# Editing a minibinder against a Pasteurellaceae HTH domain-containing protein

Target sequence: MDNLKPNAEIYHNPSREYISRLLTELQQHMSTSQIAKRLGVNRSTIYNYLREETDQRFTPCPYAVQFTLEVLLKSLKD

Starting binder, 90 residues: MKKKSKFSKKEKEELIKGWLEAWDDEFEYVMEQQPEDNEEEEKPKQKKKKPKPKPKPKPKPKPTGITITIKQLDKMFKGTYKTIQEILKM

Here is the predicted structure of the unmutated complex.
Amino acid sequence: MDNLKPNAEIYHNPSREYISRLLTELQQHMSTSQIAKRLGVNRSTIYNYLREETDQRFTPCPYAVQFTLEVLLKSLKD
Amino acid sequence: MKKKSKFSKKEKEELIKGWLEAWDDEFEYVMEQQPEDNEEEEKPKQKKKKPKPKPKPKPKPKPTGITITIKQLDKMFKGTYKTIQEILKM
């Protein structure tokens, strides 16, 4: 890991495509319920990150949650 | 100890510190959206007055339908913090 400095202005990407990719990779290692527990959210909240951006339930993933997903993946892939 | 941990002690501290800073910003943003119940303006320093217009506007949000409450944000903070600590303990 070369530089884990969080910087939301540079790295925050709450698009559902990006968040979906992170989650899909995590789901190779744990269930969605386990991911939700690790993030401190309900499973439905995870689904809200993945809704279309025009959906009124869409919730952009906060950067701190995005960062946690990224760190989790990095720990698992290495 | 020569364990080749994936994260050095310094990296762990920087990761946690940066993550806490990101959450601190998120909490401040959400608290500013709360009803004025939680706002305190005990220091009425009068400044000249008026602010400037807000430019660079963020386009208005569309209501994604749901605003995160402080309670939900706190739960997310606690869950993610625990997860990061577990990862770093490896």
């Amino acid at each position: 890991m070369d530089n884990l400095k969080p910087n939301a202005e540079i790295y925050h990407n709450p698009s559902r495509e990006y968040i979906s990719r992170l989650l899909t990779e995590l789901q190779q290692h744990m269930s969605t319920s386990q991911i939700a527990k690790r993030l401190g959210v309900n499973r439905s909240t995870i689904y809200n990150y993945l809704r279309e951006e025009t959906d009124q339930r869409f919730t952009p993933c906060p950067y701190a949650v995005q960062f946690t997903l990224e760190v989790l993946l990095k720990s698992l892939k290495d | 100890m020569k364990k080749k941990s994936k994260f050095s002690k310094k990296e762990k501290e920087e990761l946690i510190k940066g993550w806490l800073e990101a959450w601190d910003d998120e909490f401040e943003y959400v608290m500013e959206q709360q009803p004025e119940d939680n706002e305190e303006e005990e220091k009425p320093k009068q400044k000249k007055k008026k602010p400037k217009p807000k430019p660079k506007p963020k386009p208005k949000p569309k209501p994604t339908g749901i605003t995160i409450t402080i309670k939900q944000l706190d739960k997310m903070f606690k869950g993610t913090y625990k997860t990061i600590q577990e990862i770093l303990k490896m």

The site on this helix-turn-helix (HTH) protein centres on the target helix running from Tyr63 to Ser75, flanked by Leu4 and the stretch from Arg38 to Val41. The binder meets it mainly with two helices: the first carries Leu15, Trp19 and Trp23, the second Met76, Thr80 and Ile87. Every structure and every effect on binding described here is computed, not measured.

## Trp23Met + Pro51Lys

Binder Trp23, in the first helix, rests against target Ala64 and Val65, while loop residue Pro51 has no lasting target contact. Binding under these edits is predicted to be about preserved.

Met23 keeps Ala64, and binder Met76 picks up target Val65, perhaps compensating for the missing ring. Lys51 stays unengaged. The starting sequence remains the working design.

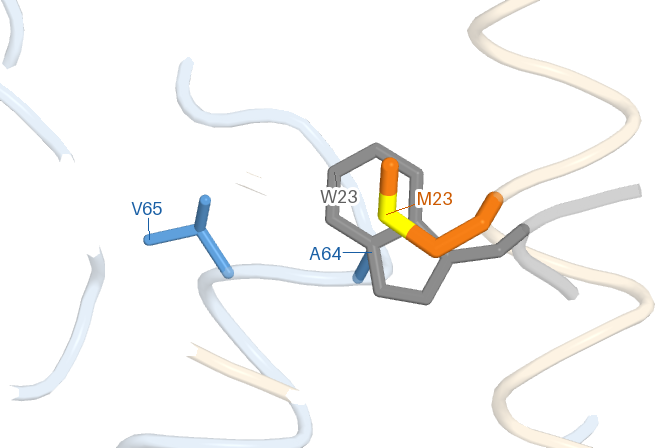
Trp23Met beside target Ala64 and Val65, with the old side chain gray, the new one orange and target residues blue. Each close-up shows one of several predicted models, with close polar atoms joined by dashes; the discussion ignores those that don't recur across predictions.

## Lys6Phe + Ile87Asp

Binder Lys6, in the N-terminal loop, forms a salt bridge with target Asp78. Ile87, in the second helix, lies against target Val71, Leu72 and Ser75. This variant's predicted binding is weaker than the working design's.

No reliable bound arrangement emerges. Losing a salt bridge and pressing a carboxylate onto a nonpolar patch could each be costly, and neither edit is kept.

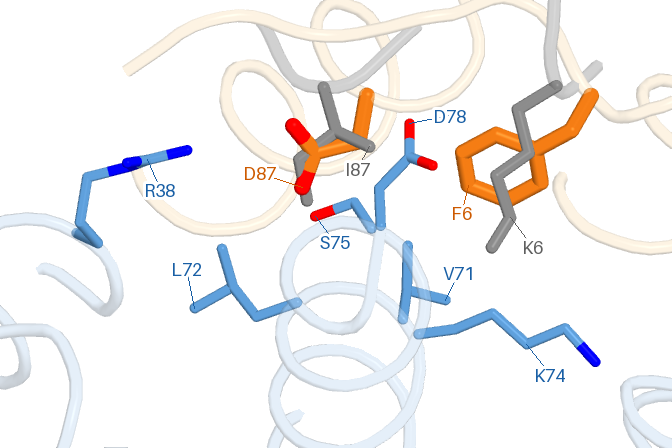
Ile87Asp and Lys6Phe, with target Val71, Leu72, Ser75 and Asp78.

## Thr64Arg + Glu86Ala

Binder loop residue Thr64 touches target Pro60, and Glu86, in the second helix, pairs with target Arg38. After these edits, the binder is expected to show roughly unchanged affinity.

Arg64 still meets Pro60, Ala86 loses the salt bridge, and binder Ile66 reaches target Arg57. The bridge may be dispensable, or its loss offset. The working design stays.

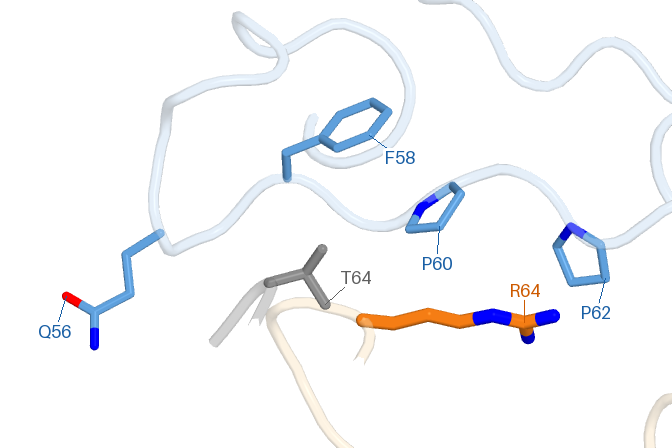
Thr64Arg near target Gln56, Phe58, Pro60 and Pro62.

## Lys4Tyr + Gly79Gln

Binder Lys4, in the N-terminal loop, has no stable partner, and Gly79, in the second helix, only grazes target Lys37 through Gly40. Introducing these edits is predicted to raise binding.

Tyr4 lies across target Val71, Lys74 and Ser75, and Gln79 meets target Gly40. Binder Met1 and Lys3 also reach the target, although Lys6 loses its salt bridge. Both new side chains plausibly cover unused surface, so neither gets sole credit. This becomes the working design.

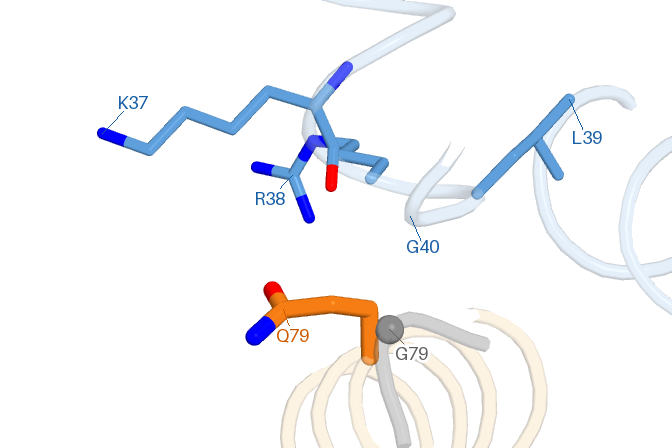
Gly79Gln alongside target Lys37, Arg38, Leu39 and Gly40.

## Ala22Asn + Ile84Leu

Binder Ala22, in the first helix, sits against target Tyr63 and Ala64, while Ile84, in the second, touches target Thr68. Modelled binding under this pair is impaired.

Asn22 hydrogen-bonds to the backbone of target Ala8 but leaves Ala64, and Leu84 shifts to target Phe67 and Val71. Binder Met1, Lys3 and Tyr4 lose contacts, suggesting that the new shapes disturb the wider fit. Both edits are dropped.

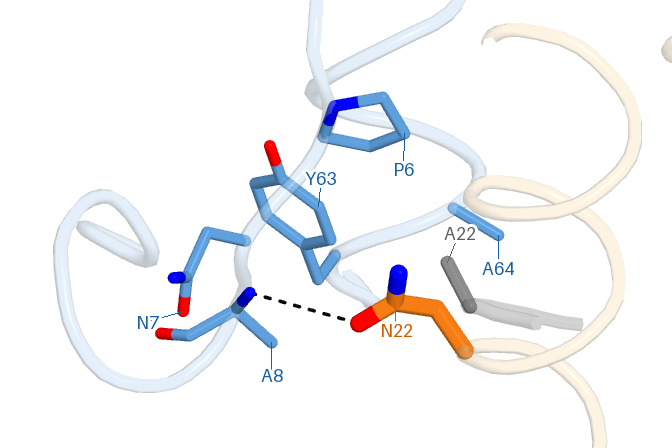
Ala22Asn near target Ala8, Tyr63 and Ala64.

## Met1Phe

At the binder's N-terminus, Met1 touches target Leu4 and Lys74. The Met1Phe variant is predicted to bind more weakly than the working design.

Phe1 finds no lasting contact, and binder Lys3 leaves target Asp78. A rigid ring may fit less readily here than flexible methionine, which is retained.

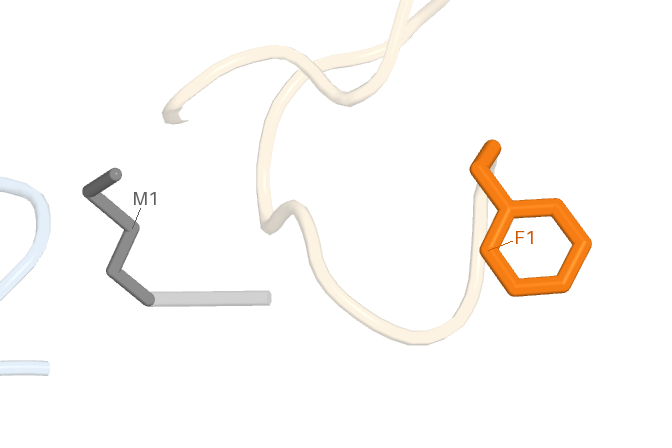
Met1Phe, with the old binder overlaid on the new pose and no target residue near enough to draw.

## Lys2Asn

Binder Lys2, in the same loop, only brushes target Lys74. After Lys2Asn, computed affinity is about level with the working design's.

Asn2 meets target Ser75, while binder Met1 and Lys3 let go of target Lys74 and Asp78. The gain and losses may cancel. The edit is not carried forward.

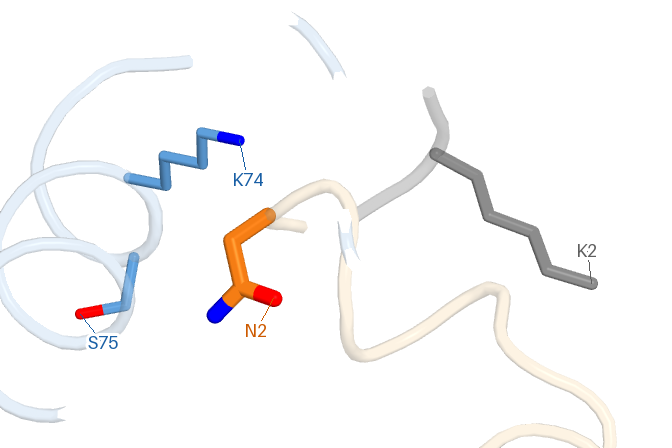
Lys2Asn near target Lys74 and Ser75, with the old binder overlaid on the new pose.

## Met76Lys

Binder Met76, in the second helix, leans on target Val41. Introducing Met76Lys is predicted to lower binding sharply.

The complex can no longer be modelled with confidence. Lysine resembles methionine in length, so the likely problem is its positive charge, which is costly to shield from water beside a valine. Met76 stays.

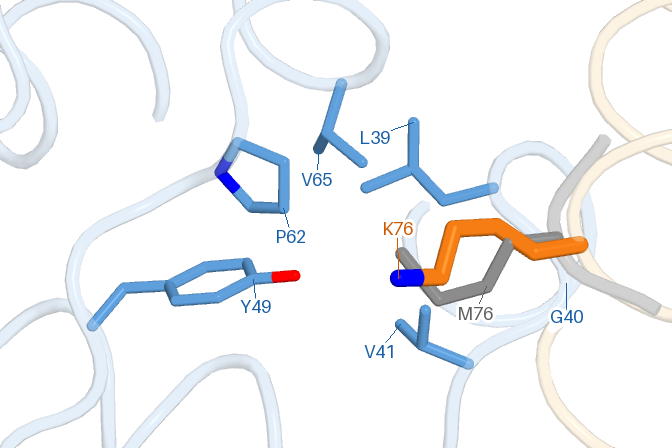
Met76Lys among target Leu39, Gly40, Val41, Tyr49 and Val65.

## Met1His

This design replaces binder Met1, the neighbour of target Leu4 and Lys74, with a smaller, more polar ring than phenylalanine's. Binding under Met1His is predicted to be impaired.

His1 holds no steady contact, and binder Tyr4 loses target Val71. As with phenylalanine, the ring seems unable to settle where methionine does. The working design is unchanged.

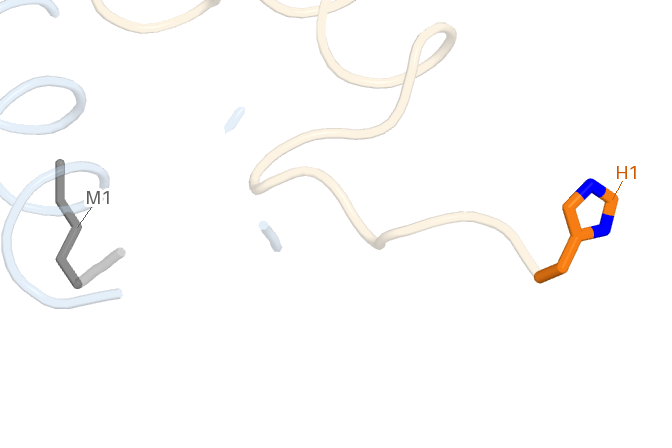
Met1His, with the old binder overlaid on the new pose and no target residue within drawing range.

## Thr80Gln

Binder Thr80, in the second helix, contacts target Leu39 and Thr68. This variant's predicted binding is far stronger than the working design's.

Gln80 keeps those contacts and adds hydrogen bonds to the Leu39 backbone and to Thr68. Its longer side chain probably lets the amide bridge these separate parts of the target, outweighing binder Met1's loss of target Lys74. Thr80Gln joins the working design.

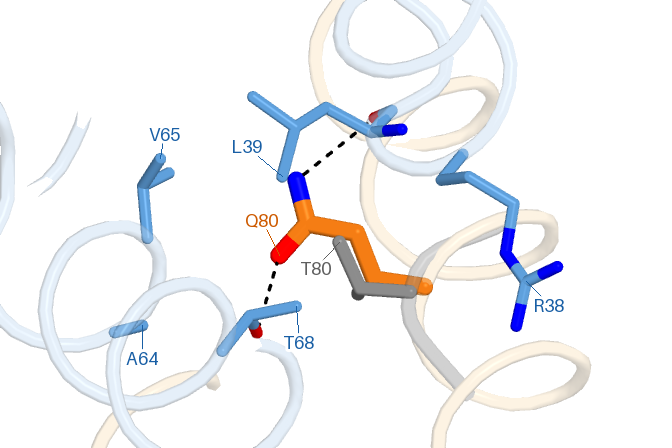
Thr80Gln with target Arg38, Leu39, Val65 and Thr68.

## Met1Trp + Leu15Trp

Binder Met1 now touches target Asp2, and Leu15, in the first helix, rests on target Phe67. After these edits, the binder is expected to show a large loss in affinity.

Trp1 reaches target Lys74. Trp15 contacts target Pro6, Phe67 and Val71 and hydrogen-bonds to the target's Leu4 backbone. However, binder Lys2 loses a backbone hydrogen bond with Lys74, and binder Thr83 no longer nestles against target Arg38. The bulky rings may displace their neighbours, and neither is kept.

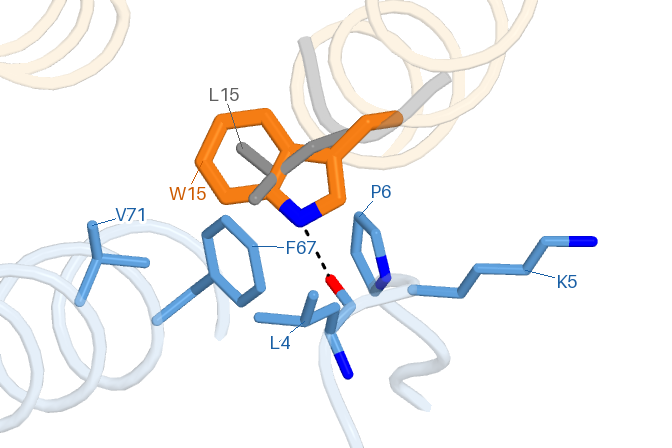
Leu15Trp among target Leu4, Pro6, Phe67 and Val71.

## Leu15Ile

Here binder Leu15, which lies against target Phe67, becomes its isomer. Introducing Leu15Ile is predicted to lower binding greatly.

Ile15 trades Phe67 for target Leu4 and Val71, while binder Lys2, Lys3 and Tyr4 lose contacts. Branching closer to the backbone probably alters how the helix seats, so shape seems to matter as well as hydrophobicity. Leucine stays.

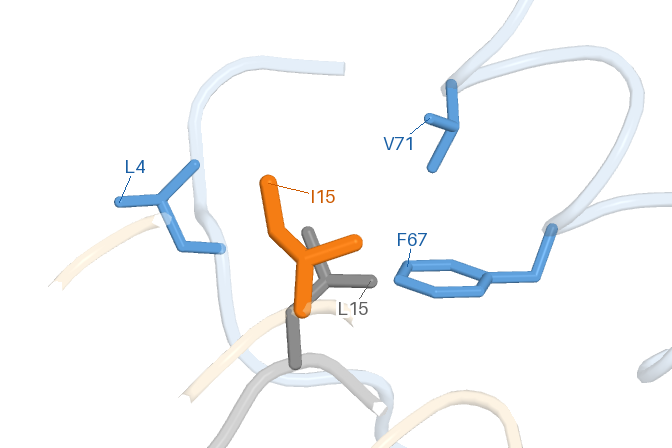
Leu15Ile with target Leu4, Phe67 and Val71.

## Met1Ser + Leu15Ile

The same edit at binder Leu15, beside target Phe67, now accompanies a shortening of binder Met1, which touches target Asp2. Modelled binding is impaired relative to the working design.

Ser1 has no steady partner, and Ile15 again leaves Phe67 for target Val71. The penalty is smaller than for Leu15Ile alone, possibly because the loop rearranges, bringing binder Lys6 to target Ser75 and Lys77. Neither edit is adopted.

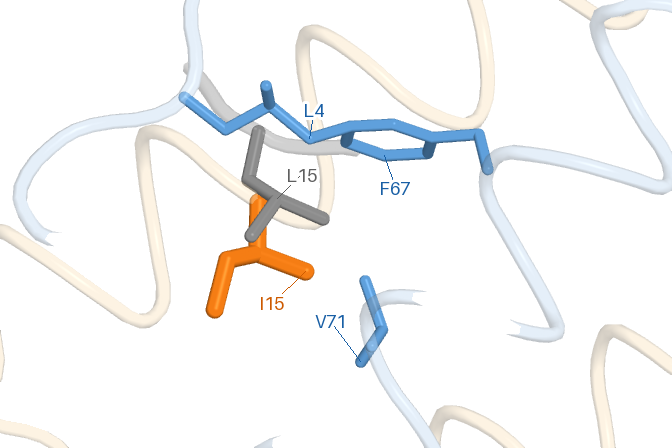
Leu15Ile in the double variant, with target Leu4, Phe67 and Val71.

## Lys2Asn + Ile66Pro

Binder Lys2 has a backbone hydrogen bond with target Lys74, and loop residue Ile66 touches target Asn48 and Arg57. This variant is predicted to bind far more weakly than the working design.

Asn2 moves to target Ser75 without that bond, while Pro66 keeps Arg57 and exchanges Asn48 for target Thr59. Either the lost bond or proline's backbone constraint could be responsible. Both edits are discarded.

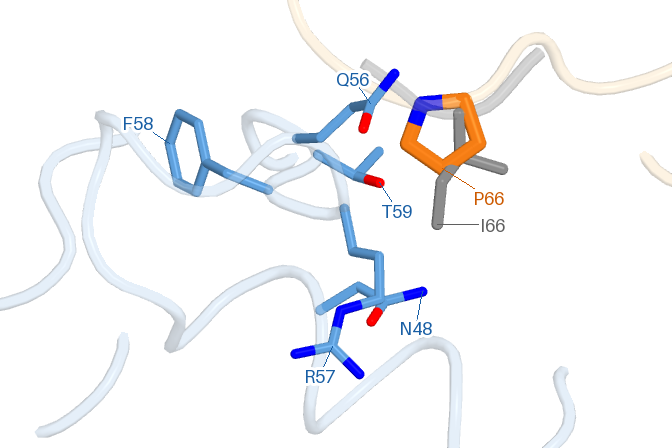
Ile66Pro near target Asn48, Arg57 and Thr59.

## Lys3Pro + Met76Gln

Binder Lys3 lies against target Asp78, and binder Met76 against target Val41. After these edits, the binder is expected to gain affinity.

Pro3 and Gln76 keep the same partners, and binder Met1 regains target Lys74. Contacts alone explain little, but proline may steady the loop. Neutral glutamine is accommodated where lysine was not, consistent with charge being the earlier problem. The pair enters the working design, with the credit undivided.

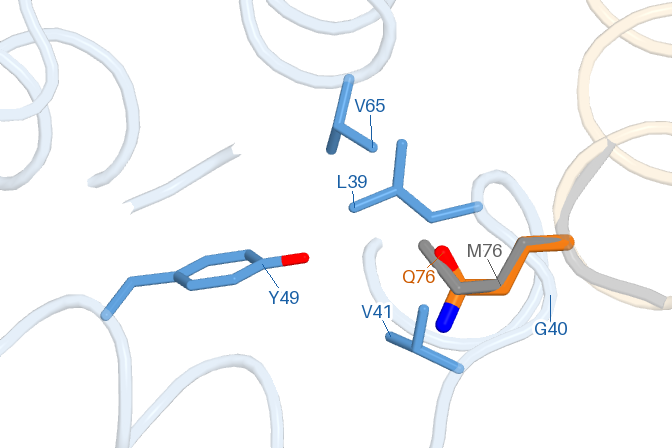
Met76Gln beside target Leu39, Gly40, Val41 and Val65.

## Lys2Asn

Binder Lys2, now next to Pro3, retains its backbone hydrogen bond with target Lys74. Introducing Lys2Asn here is predicted to lower binding sharply.

Asn2 again goes to target Ser75, the bond disappears, and binder Met1 loses target Asp2, Leu4 and Lys74. This edit made little difference when Lys2 was scarcely engaged, so its cost seems to depend on how the loop is already seated. Lys2 stays.

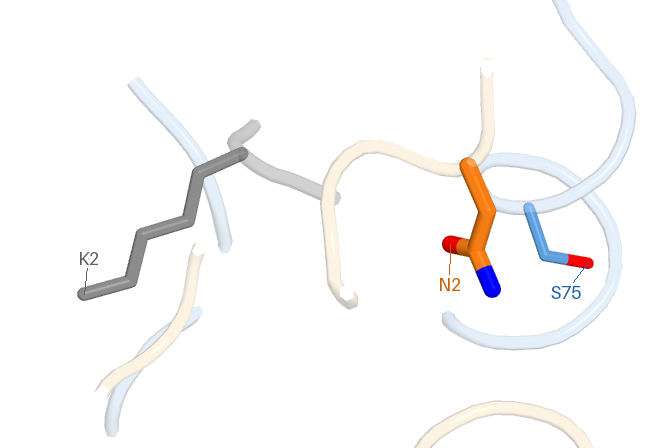
Lys2Asn near target Ser75, with the old binder overlaid on the new pose.

## The resulting binder

The best design carries Lys3Pro + Lys4Tyr + Met76Gln + Gly79Gln + Thr80Gln. Its interface is modelled with confidence, and its predicted binding is far stronger than at the start.

Final sequence: MKPYSKFSKKEKEELIKGWLEAWDDEFEYVMEQQPEDNEEEEKPKQKKKKPKPKPKPKPKPKPTGITITIKQLDKQFKQQYKTIQEILKM

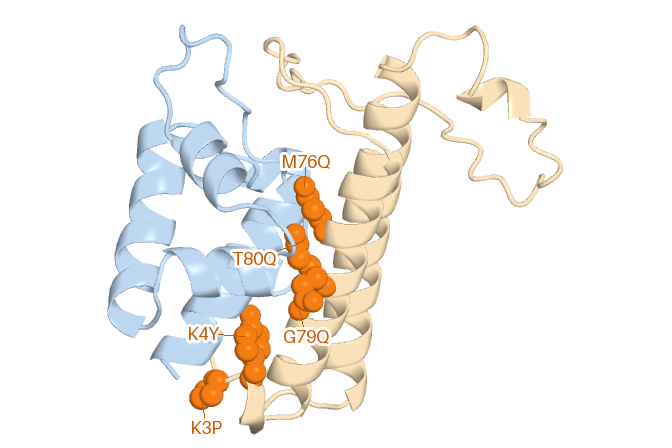
The whole final complex, with the target pale blue, the binder pale orange and side chains that differ from the start as orange spheres.

## What this target wants from a binder

The predictions favor neutral amides along the binder's second helix. The clearest case is Gln80, bridging target Leu39 and Thr68. Gln76 and Gln79 line the target's Arg38 to Val41 stretch, though each arrived with another edit.

Along the target helix, they favor well-fitted nonpolar side chains: binder Leu15 and Trp19 against Phe67, small Ala22 against Tyr63 and Ala64, and Ile87 against Val71 and Leu72. At the binder's N-terminus, the preferred arrangement has flexible Met1, Lys2 held to target Lys74 by a backbone hydrogen bond, Pro3, and aromatic Tyr4 over target Val71 to Ser75. Binder positions 23, 64 and 86 appear more tolerant, on evidence from paired edits.

The predictions disfavor lysine at binder position 76, isoleucine at 15, phenylalanine or histidine at 1, and asparagine at 2 once the loop is seated. Tryptophan at 15, proline at 66 and aspartate at 87 are suspect, though never tested alone.